Client: The target is an LprI N-terminal domain-containing protein from Coriobacteriia: MPRAKSYVTPTKDNLKKLENLAEQMEDFKLYKALCGKDVTERKRFEILWDTYKGLAEGDNTKVATDGRASLSSRYNENYKRWKQLSQWADTDTDSKYADFYAQERQMLEWYVTESLVDIYTALAE

My starting design is a 63-residue minibinder: MTKEEFVERFKEFLKENPSDDLKEVARAFLESLLKNGIFYELSSPEIHDLMEEVLEEYKKENQ

In silico complex, binder last:
């Protein structure tokens, strides 16, 4: 079944879940990134990707990976794409791909929040 | 993943997930690649153009 058309609402829901999990686990660096009044959206997602990278590079034998790629490889490729899309959104505003850049960036933002919710939920149990 | 492999997988996904909302099927395909850890090394413009080409061909065959 196809998902809903917009990533904005699901990402917002995931950010709230992640805020609650970060507070519960006393991860105050992440909590401040999610709740901070002076944190831009760009900076917030840089922190989320960095958090994801830290989990991917940690000694986490419990973090499931498929048989095709490690968690670190998924971080590297997906973060690179998110950064590229963010740069294109800033510099290539008249591109025929502008709407696609925005949609793909939002999908990756949803992806990282979904992944972090799943990981933090497992860690909290 | 090559261009040919990407196109082949997307065509298979369309057959397995028929829908009147082709944009939603395309999103679902990309989401499945991300969730399964299947990396595509194609640029976003390349992905967009390949998916549009596949969808146009699909529309002609089914409409």
């Amino acid at each position: 079944m196809p998902r809903a058309k917009s990533y904005v609402t699901p990402t917002k829901d995931n950010l709230k879940k992640l805020e609650n999990l970060a507070e519960q686990m006393e991860d105050f660096k992440l909590y401040k990134a999610l709740c901070g009044k002076d944190v831009t959206e760009r900076k917030r997602f840089e922190i989320l990707w960095d958090t994801y990278k830290g989990l991917a590079e940690g000694d986490n034998t419990k973090v499931a990976t498929d048989g095709r790629a490690s968690l670190s490889s998924r971080y590297n490729e997906n973060y690179k794409r998110w950064k590229q899309l963010s740069q294109w959104a800033d510099t290539d505003t008249d591109s025929k791909y502008a709407d696609f850049y925005a949609q793909e960036r939002q999908m990756l933002e949803w992806y990282v929040t979904e992944s972090l919710v799943d990981i933090y939920t497992a860690l909290a149990e | 993943m090559t261009k040919e492999e990407f196109v082949e997988r997307f065509k298979e996904f369309l057959k397995e997930n028929p829908s009147d909302d082709l944009k939603e099927v395309a999103r679902a395909f990309l989401e499945s690649l991300l969730k399964n850890g299947i990396f595509y090394e194609l640029s976003s413009p390349e992905i967009h153009d390949l998916m549009e080409e596949v969808l146009e061909e699909y529309k002609k065959e089914n409409q």

Where does it sit?

Consultant: On a mostly helical site. The binder's second helix lies against target Y7, M107, L108, W110 and Y111, the following loop meets target R81, and the third helix reaches target W88, Y97, F100 and Y101. All structures and binding changes here are computed predictions, not measurements.

Client: The first round replaces Y with F at position 40, a loop residue resting on target R81. Does that disrupt association?

Consultant: No, predicted association is about the same. F40 still rests on target R81, though its backbone hydrogen bond there is lost, and binder M51 reaches target F100. The hydroxyl seems dispensable. The starting design remains the current lead, since only improvements carry forward.

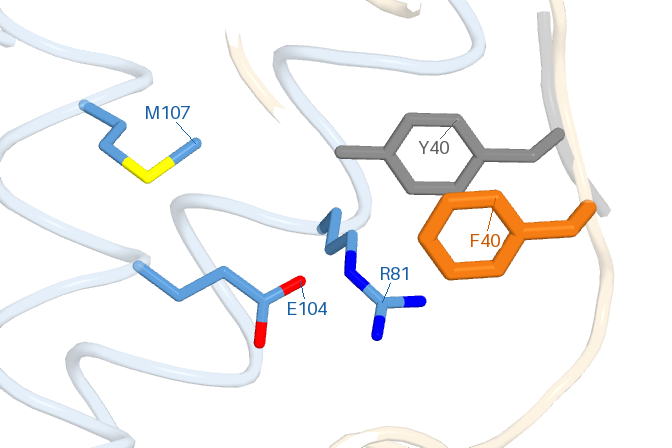
Y to F at position 40 near target R81 and E104, with the old side chain gray, the new one orange and target residues blue. Dashes in these pictures mark polar contacts in a single prediction; the text goes by what most predictions agree on, which may be fewer bonds.

Client: Binder E24, in the second helix, grazes target R3 and A4. Should I expect E to G at position 24 to boost binding?

Consultant: No, expect essentially no change. G24 has no stable target contact, while binder E31 gains a salt bridge to target K5. The old side chain probably contributes little.

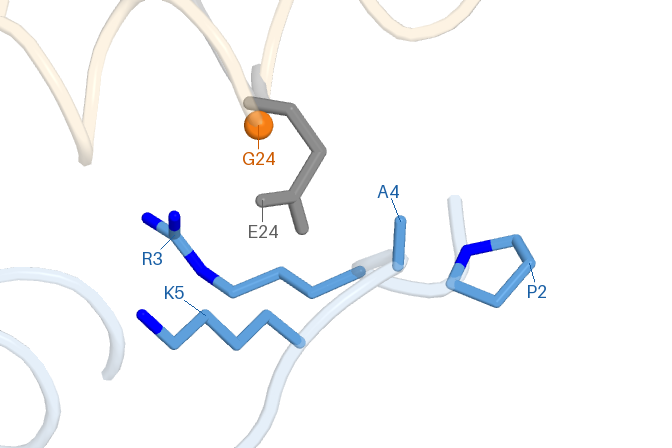
E to G at position 24, near target R3, A4 and K5.

Client: Binder K35, late in that helix, lies against target W110. Is the design a worse binder after K to Q at position 35?

Consultant: Yes, it is predicted to bind far worse, with no reliable placement on the target. Lysine's long, positively charged side chain may suit the tryptophan ring in a way that neutral glutamine cannot.

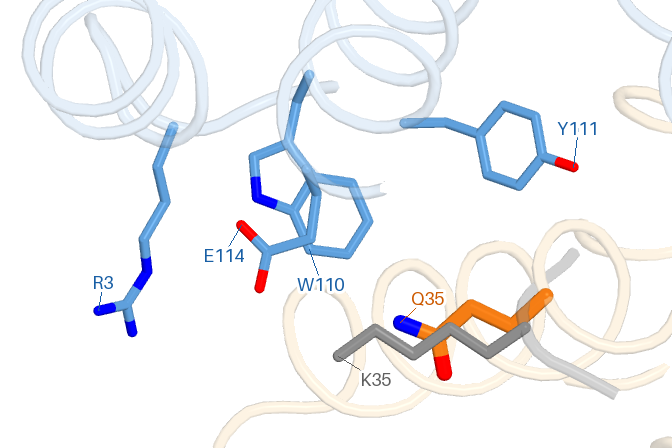
K to Q at position 35, near target W110, Y111 and E114.

Client: In the same helix, R27 touches target K5 and Y7. Does R to K at position 27 improve recognition?

Consultant: No, predicted recognition worsens, and the binding arrangement becomes uncertain. Both residues are positive, so arginine's reach or its flat guanidinium group is probably what suits target Y7.

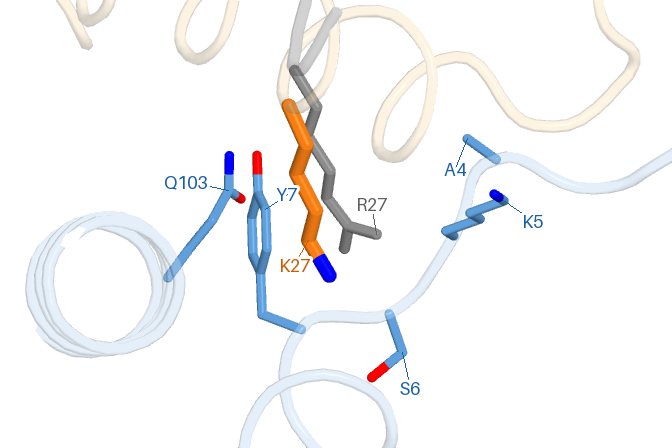
R to K at position 27, near target K5, Y7 and Q103.

Client: Binder D21 sits in a loop with no lasting target contact. Does D to N at position 21 disrupt association?

Consultant: No, modelled association is essentially unaffected. N21 finds no steady partner either, so this charge seems to matter little.

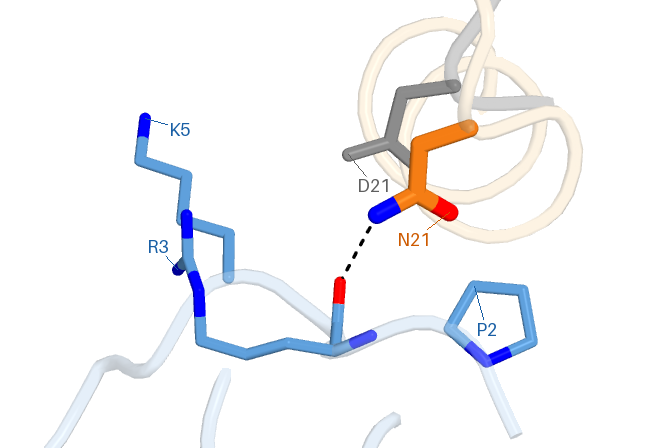
D to N at position 21, near target P2, R3 and K5.

Client: Binder I47, in the third helix, only brushes target R81 and F100. Should I expect a boost from I to D at position 47?

Consultant: No, expect a steep decline, with no dependable bound structure. Such light contacts don't explain it. Isoleucine may support the binder's own core, where a charge would be costly.

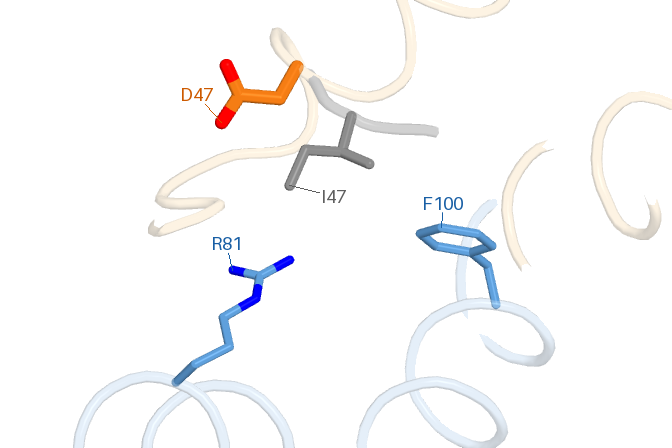
I to D at position 47, near target R81 and F100.

Client: Binder E31, in the second helix, hydrogen-bonds to target Y7 and touches target M107. Is binding worse after E to W at position 31?

Consultant: Yes, it is predicted to be far worse, and no convincing fit emerges. The bulky ring probably crowds this spot, and it cannot accept a hydrogen bond as glutamate does.

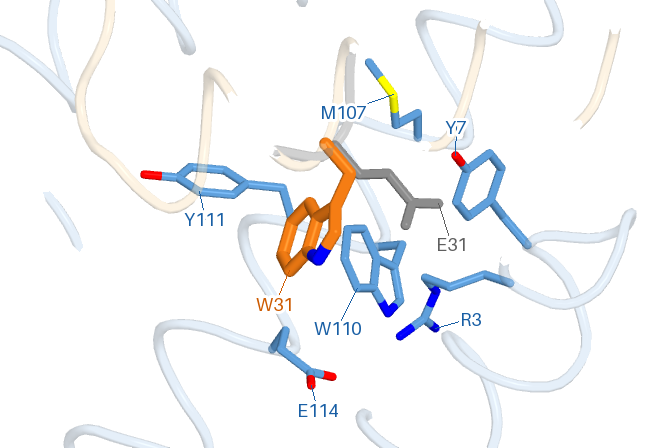
E to W at position 31, overlaid on the earlier design's pose near target Y7, M107 and W110.

Client: The backbone of binder loop residue L42 hydrogen-bonds to target R81. Does L to T at position 42 confer better recognition?

Consultant: No, predicted recognition worsens sharply, leaving the placement unresolved. Threonine has the same backbone, so that contact alone doesn't explain it. Leucine's side chain may hold the loop in shape.

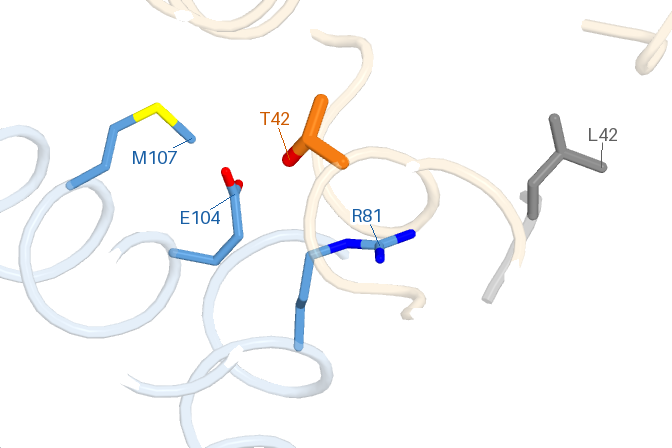
L to T at position 42, overlaid on the earlier design's pose near target R81 and E104.

Client: Back to the loop tyrosine resting on target R81. Does Y to E at position 40 disrupt association?

Consultant: Yes, severe disruption is predicted, with no trustworthy complex. Glutamate might seem a natural partner for arginine, but since phenylalanine is tolerated, the aromatic ring is probably what counts.

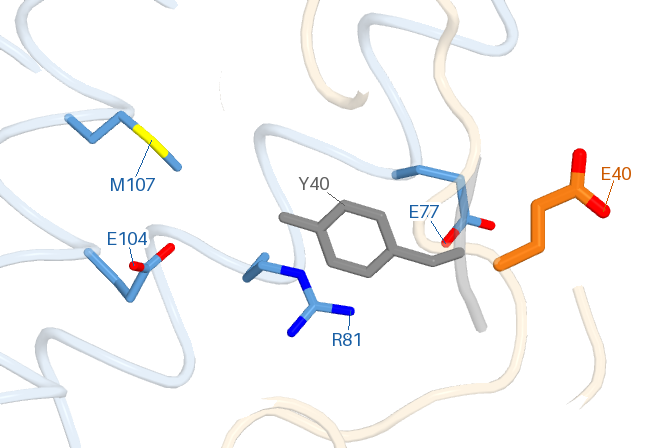
Y to E at position 40, overlaid on the earlier design's pose near target E77, R81 and E104.

Client: Binder L30, in the second helix, presses against target M107. Should I expect L to I at position 30 to boost binding?

Consultant: No, expect a large decline, and the binder has no clear seat. Isoleucine is similarly hydrophobic but branches nearer the backbone, which may spoil a close fit or strain the helix.

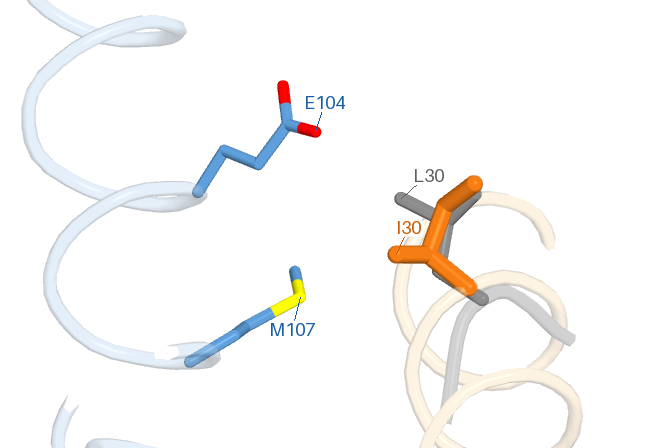
L to I at position 30, near target E104 and M107.

Client: One turn along, binder L34 contacts target M107, L108 and Y111. Does L to Y at position 34 make a worse binder than the current lead?

Consultant: No, it is predicted to bind about the same. Y34 touches target R81, E104, M107 and L108, with a hydrogen bond to target E104 and a backbone one to target N78. However, binder Y40 loses its backbone bond to target R81, and binder R27 nears the like-charged target K5. Gains and losses may cancel.

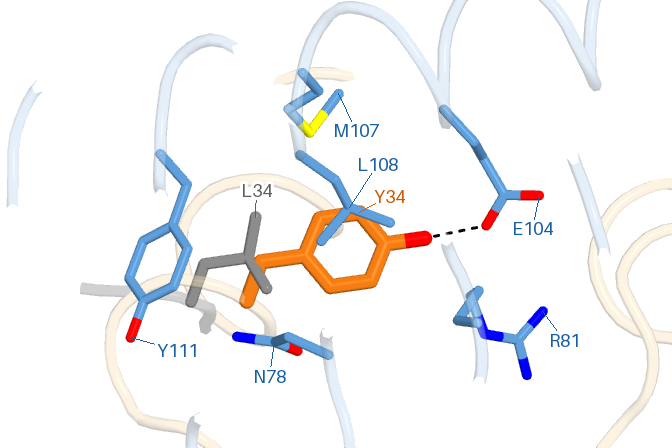
L to Y at position 34, near target N78, E104, M107 and L108.

Client: Binder G37, in the loop, skims target R74. Does G to P at position 37 improve recognition?

Consultant: No, modelled recognition worsens, and the new contacts are uncertain. Proline's ring may forbid a backbone turn that glycine allows.

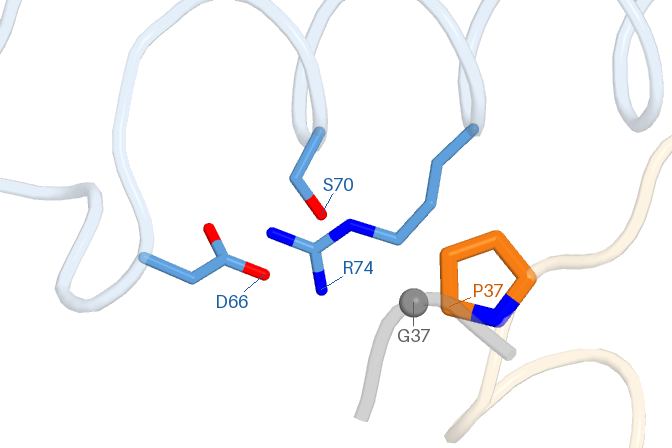
G to P at position 37, near target D66, S70 and R74.

Client: Binder N36 ends the second helix without a steady target contact. Does N to Q at position 36 disrupt association?

Consultant: No, association is predicted to improve, and this variant becomes the current lead. Q36 just reaches target R74. Its extra length or greater liking for helices may help, but so faint a contact hardly explains the gain.

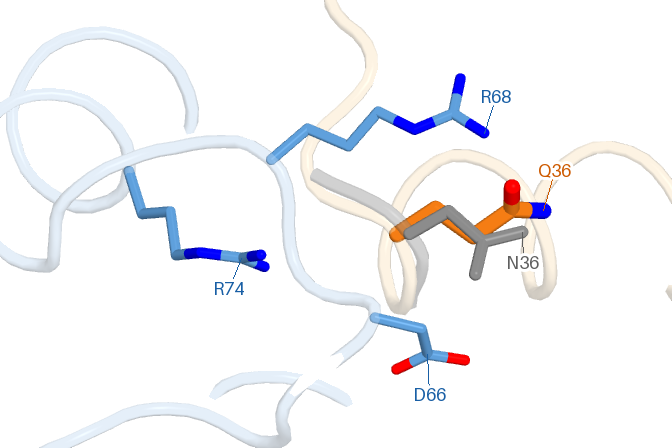
N to Q at position 36, near target D66, R68 and R74.

Client: In this lead, binder E31 lies against target V8, M107 and W110. Should I expect a boost from E to R at position 31?

Consultant: No, expect a decline, so glutamate stays. R31 hydrogen-bonds to target Y7 and still touches target W110, but loses the other two contacts. Taken with tryptophan, this suggests a preference for a smaller, negative side chain.

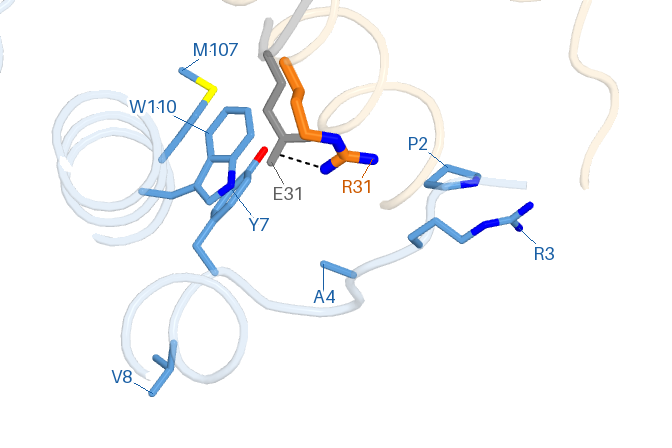
E to R at position 31, near target Y7, V8, M107 and W110.

Client: Binder H48, in the third helix, sits against target Y97 and F100. Is binding worse after H to Y at position 48?

Consultant: No, it is predicted to be far better, and the replacement joins Q36 in the current lead. Y48 keeps the same partners, while binder K23 and R27 gain contact with target Q103, and binder E31 with target Y7. The larger ring probably fills the aromatic patch better and may settle the neighboring helix.

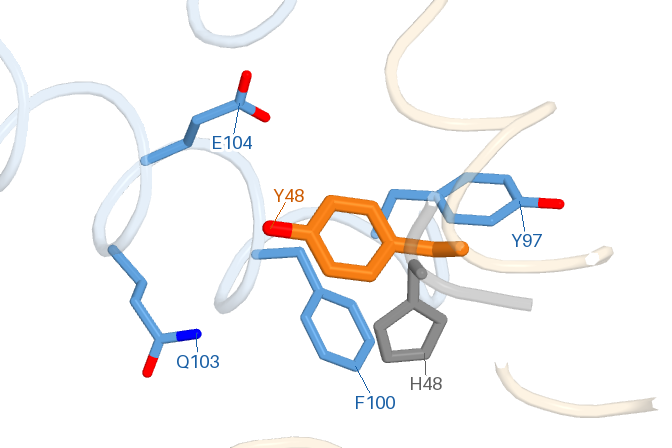
H to Y at position 48, near target Y97, F100 and Q103.

Client: Binder K23, in the second helix, now touches target F100 and Q103, with a backbone hydrogen bond to the latter. Does K to Y at position 23 improve recognition?

Consultant: No, predicted recognition is about the same, so lysine stays. Y23 keeps those contacts, reaches target A4 and D99, and adds a hydrogen bond to target Q103. Among other shifts, target E104 trades its hydrogen bond with binder Y40 for one with binder Y48, and binder S43 leaves target W88. The changes seem to offset each other.

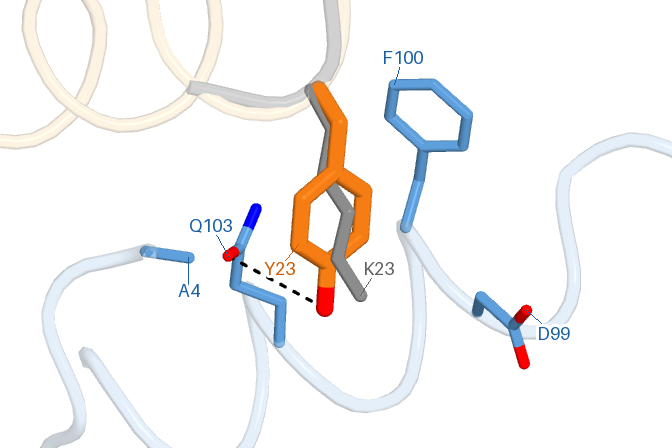
K to Y at position 23, near target A4, D99, F100 and Q103.

Client: Which design is best overall?

Consultant: The one with N to Q at position 36 and H to Y at position 48. Its interface is confidently modelled, and it is predicted to bind far better than the start: MTKEEFVERFKEFLKENPSDDLKEVARAFLESLLKQGIFYELSSPEIYDLMEEVLEEYKKENQ

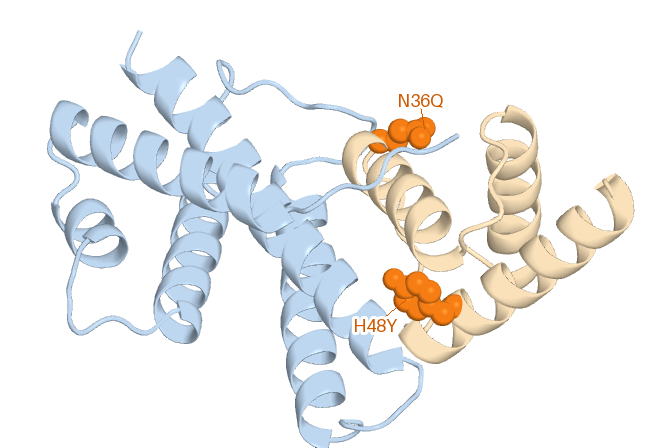
The final complex, with the target pale blue, the binder pale orange and the changed binder side chains Q36 and Y48 as orange spheres.

Client: What does this target want from a binder?

Consultant: The predictions favor tyrosine at binder position 48 against target Y97 and F100, and an aromatic ring at 40 against target R81. Along the second helix, they favor arginine at 27 and glutamate at 31 by target K5 and Y7, leucine at 30 and leucine or tyrosine at 34 on target M107, lysine at 35 on target W110, and glutamine at 36. Positions 21, 23 and 24 tolerate the replacements tried.

They disfavor acidic residues at 40 and 47, tryptophan or arginine at 31, proline at 37 and threonine at 42. Even mild-looking replacements at 27, 30 and 35 weaken predicted binding, so keep those side chains as they are.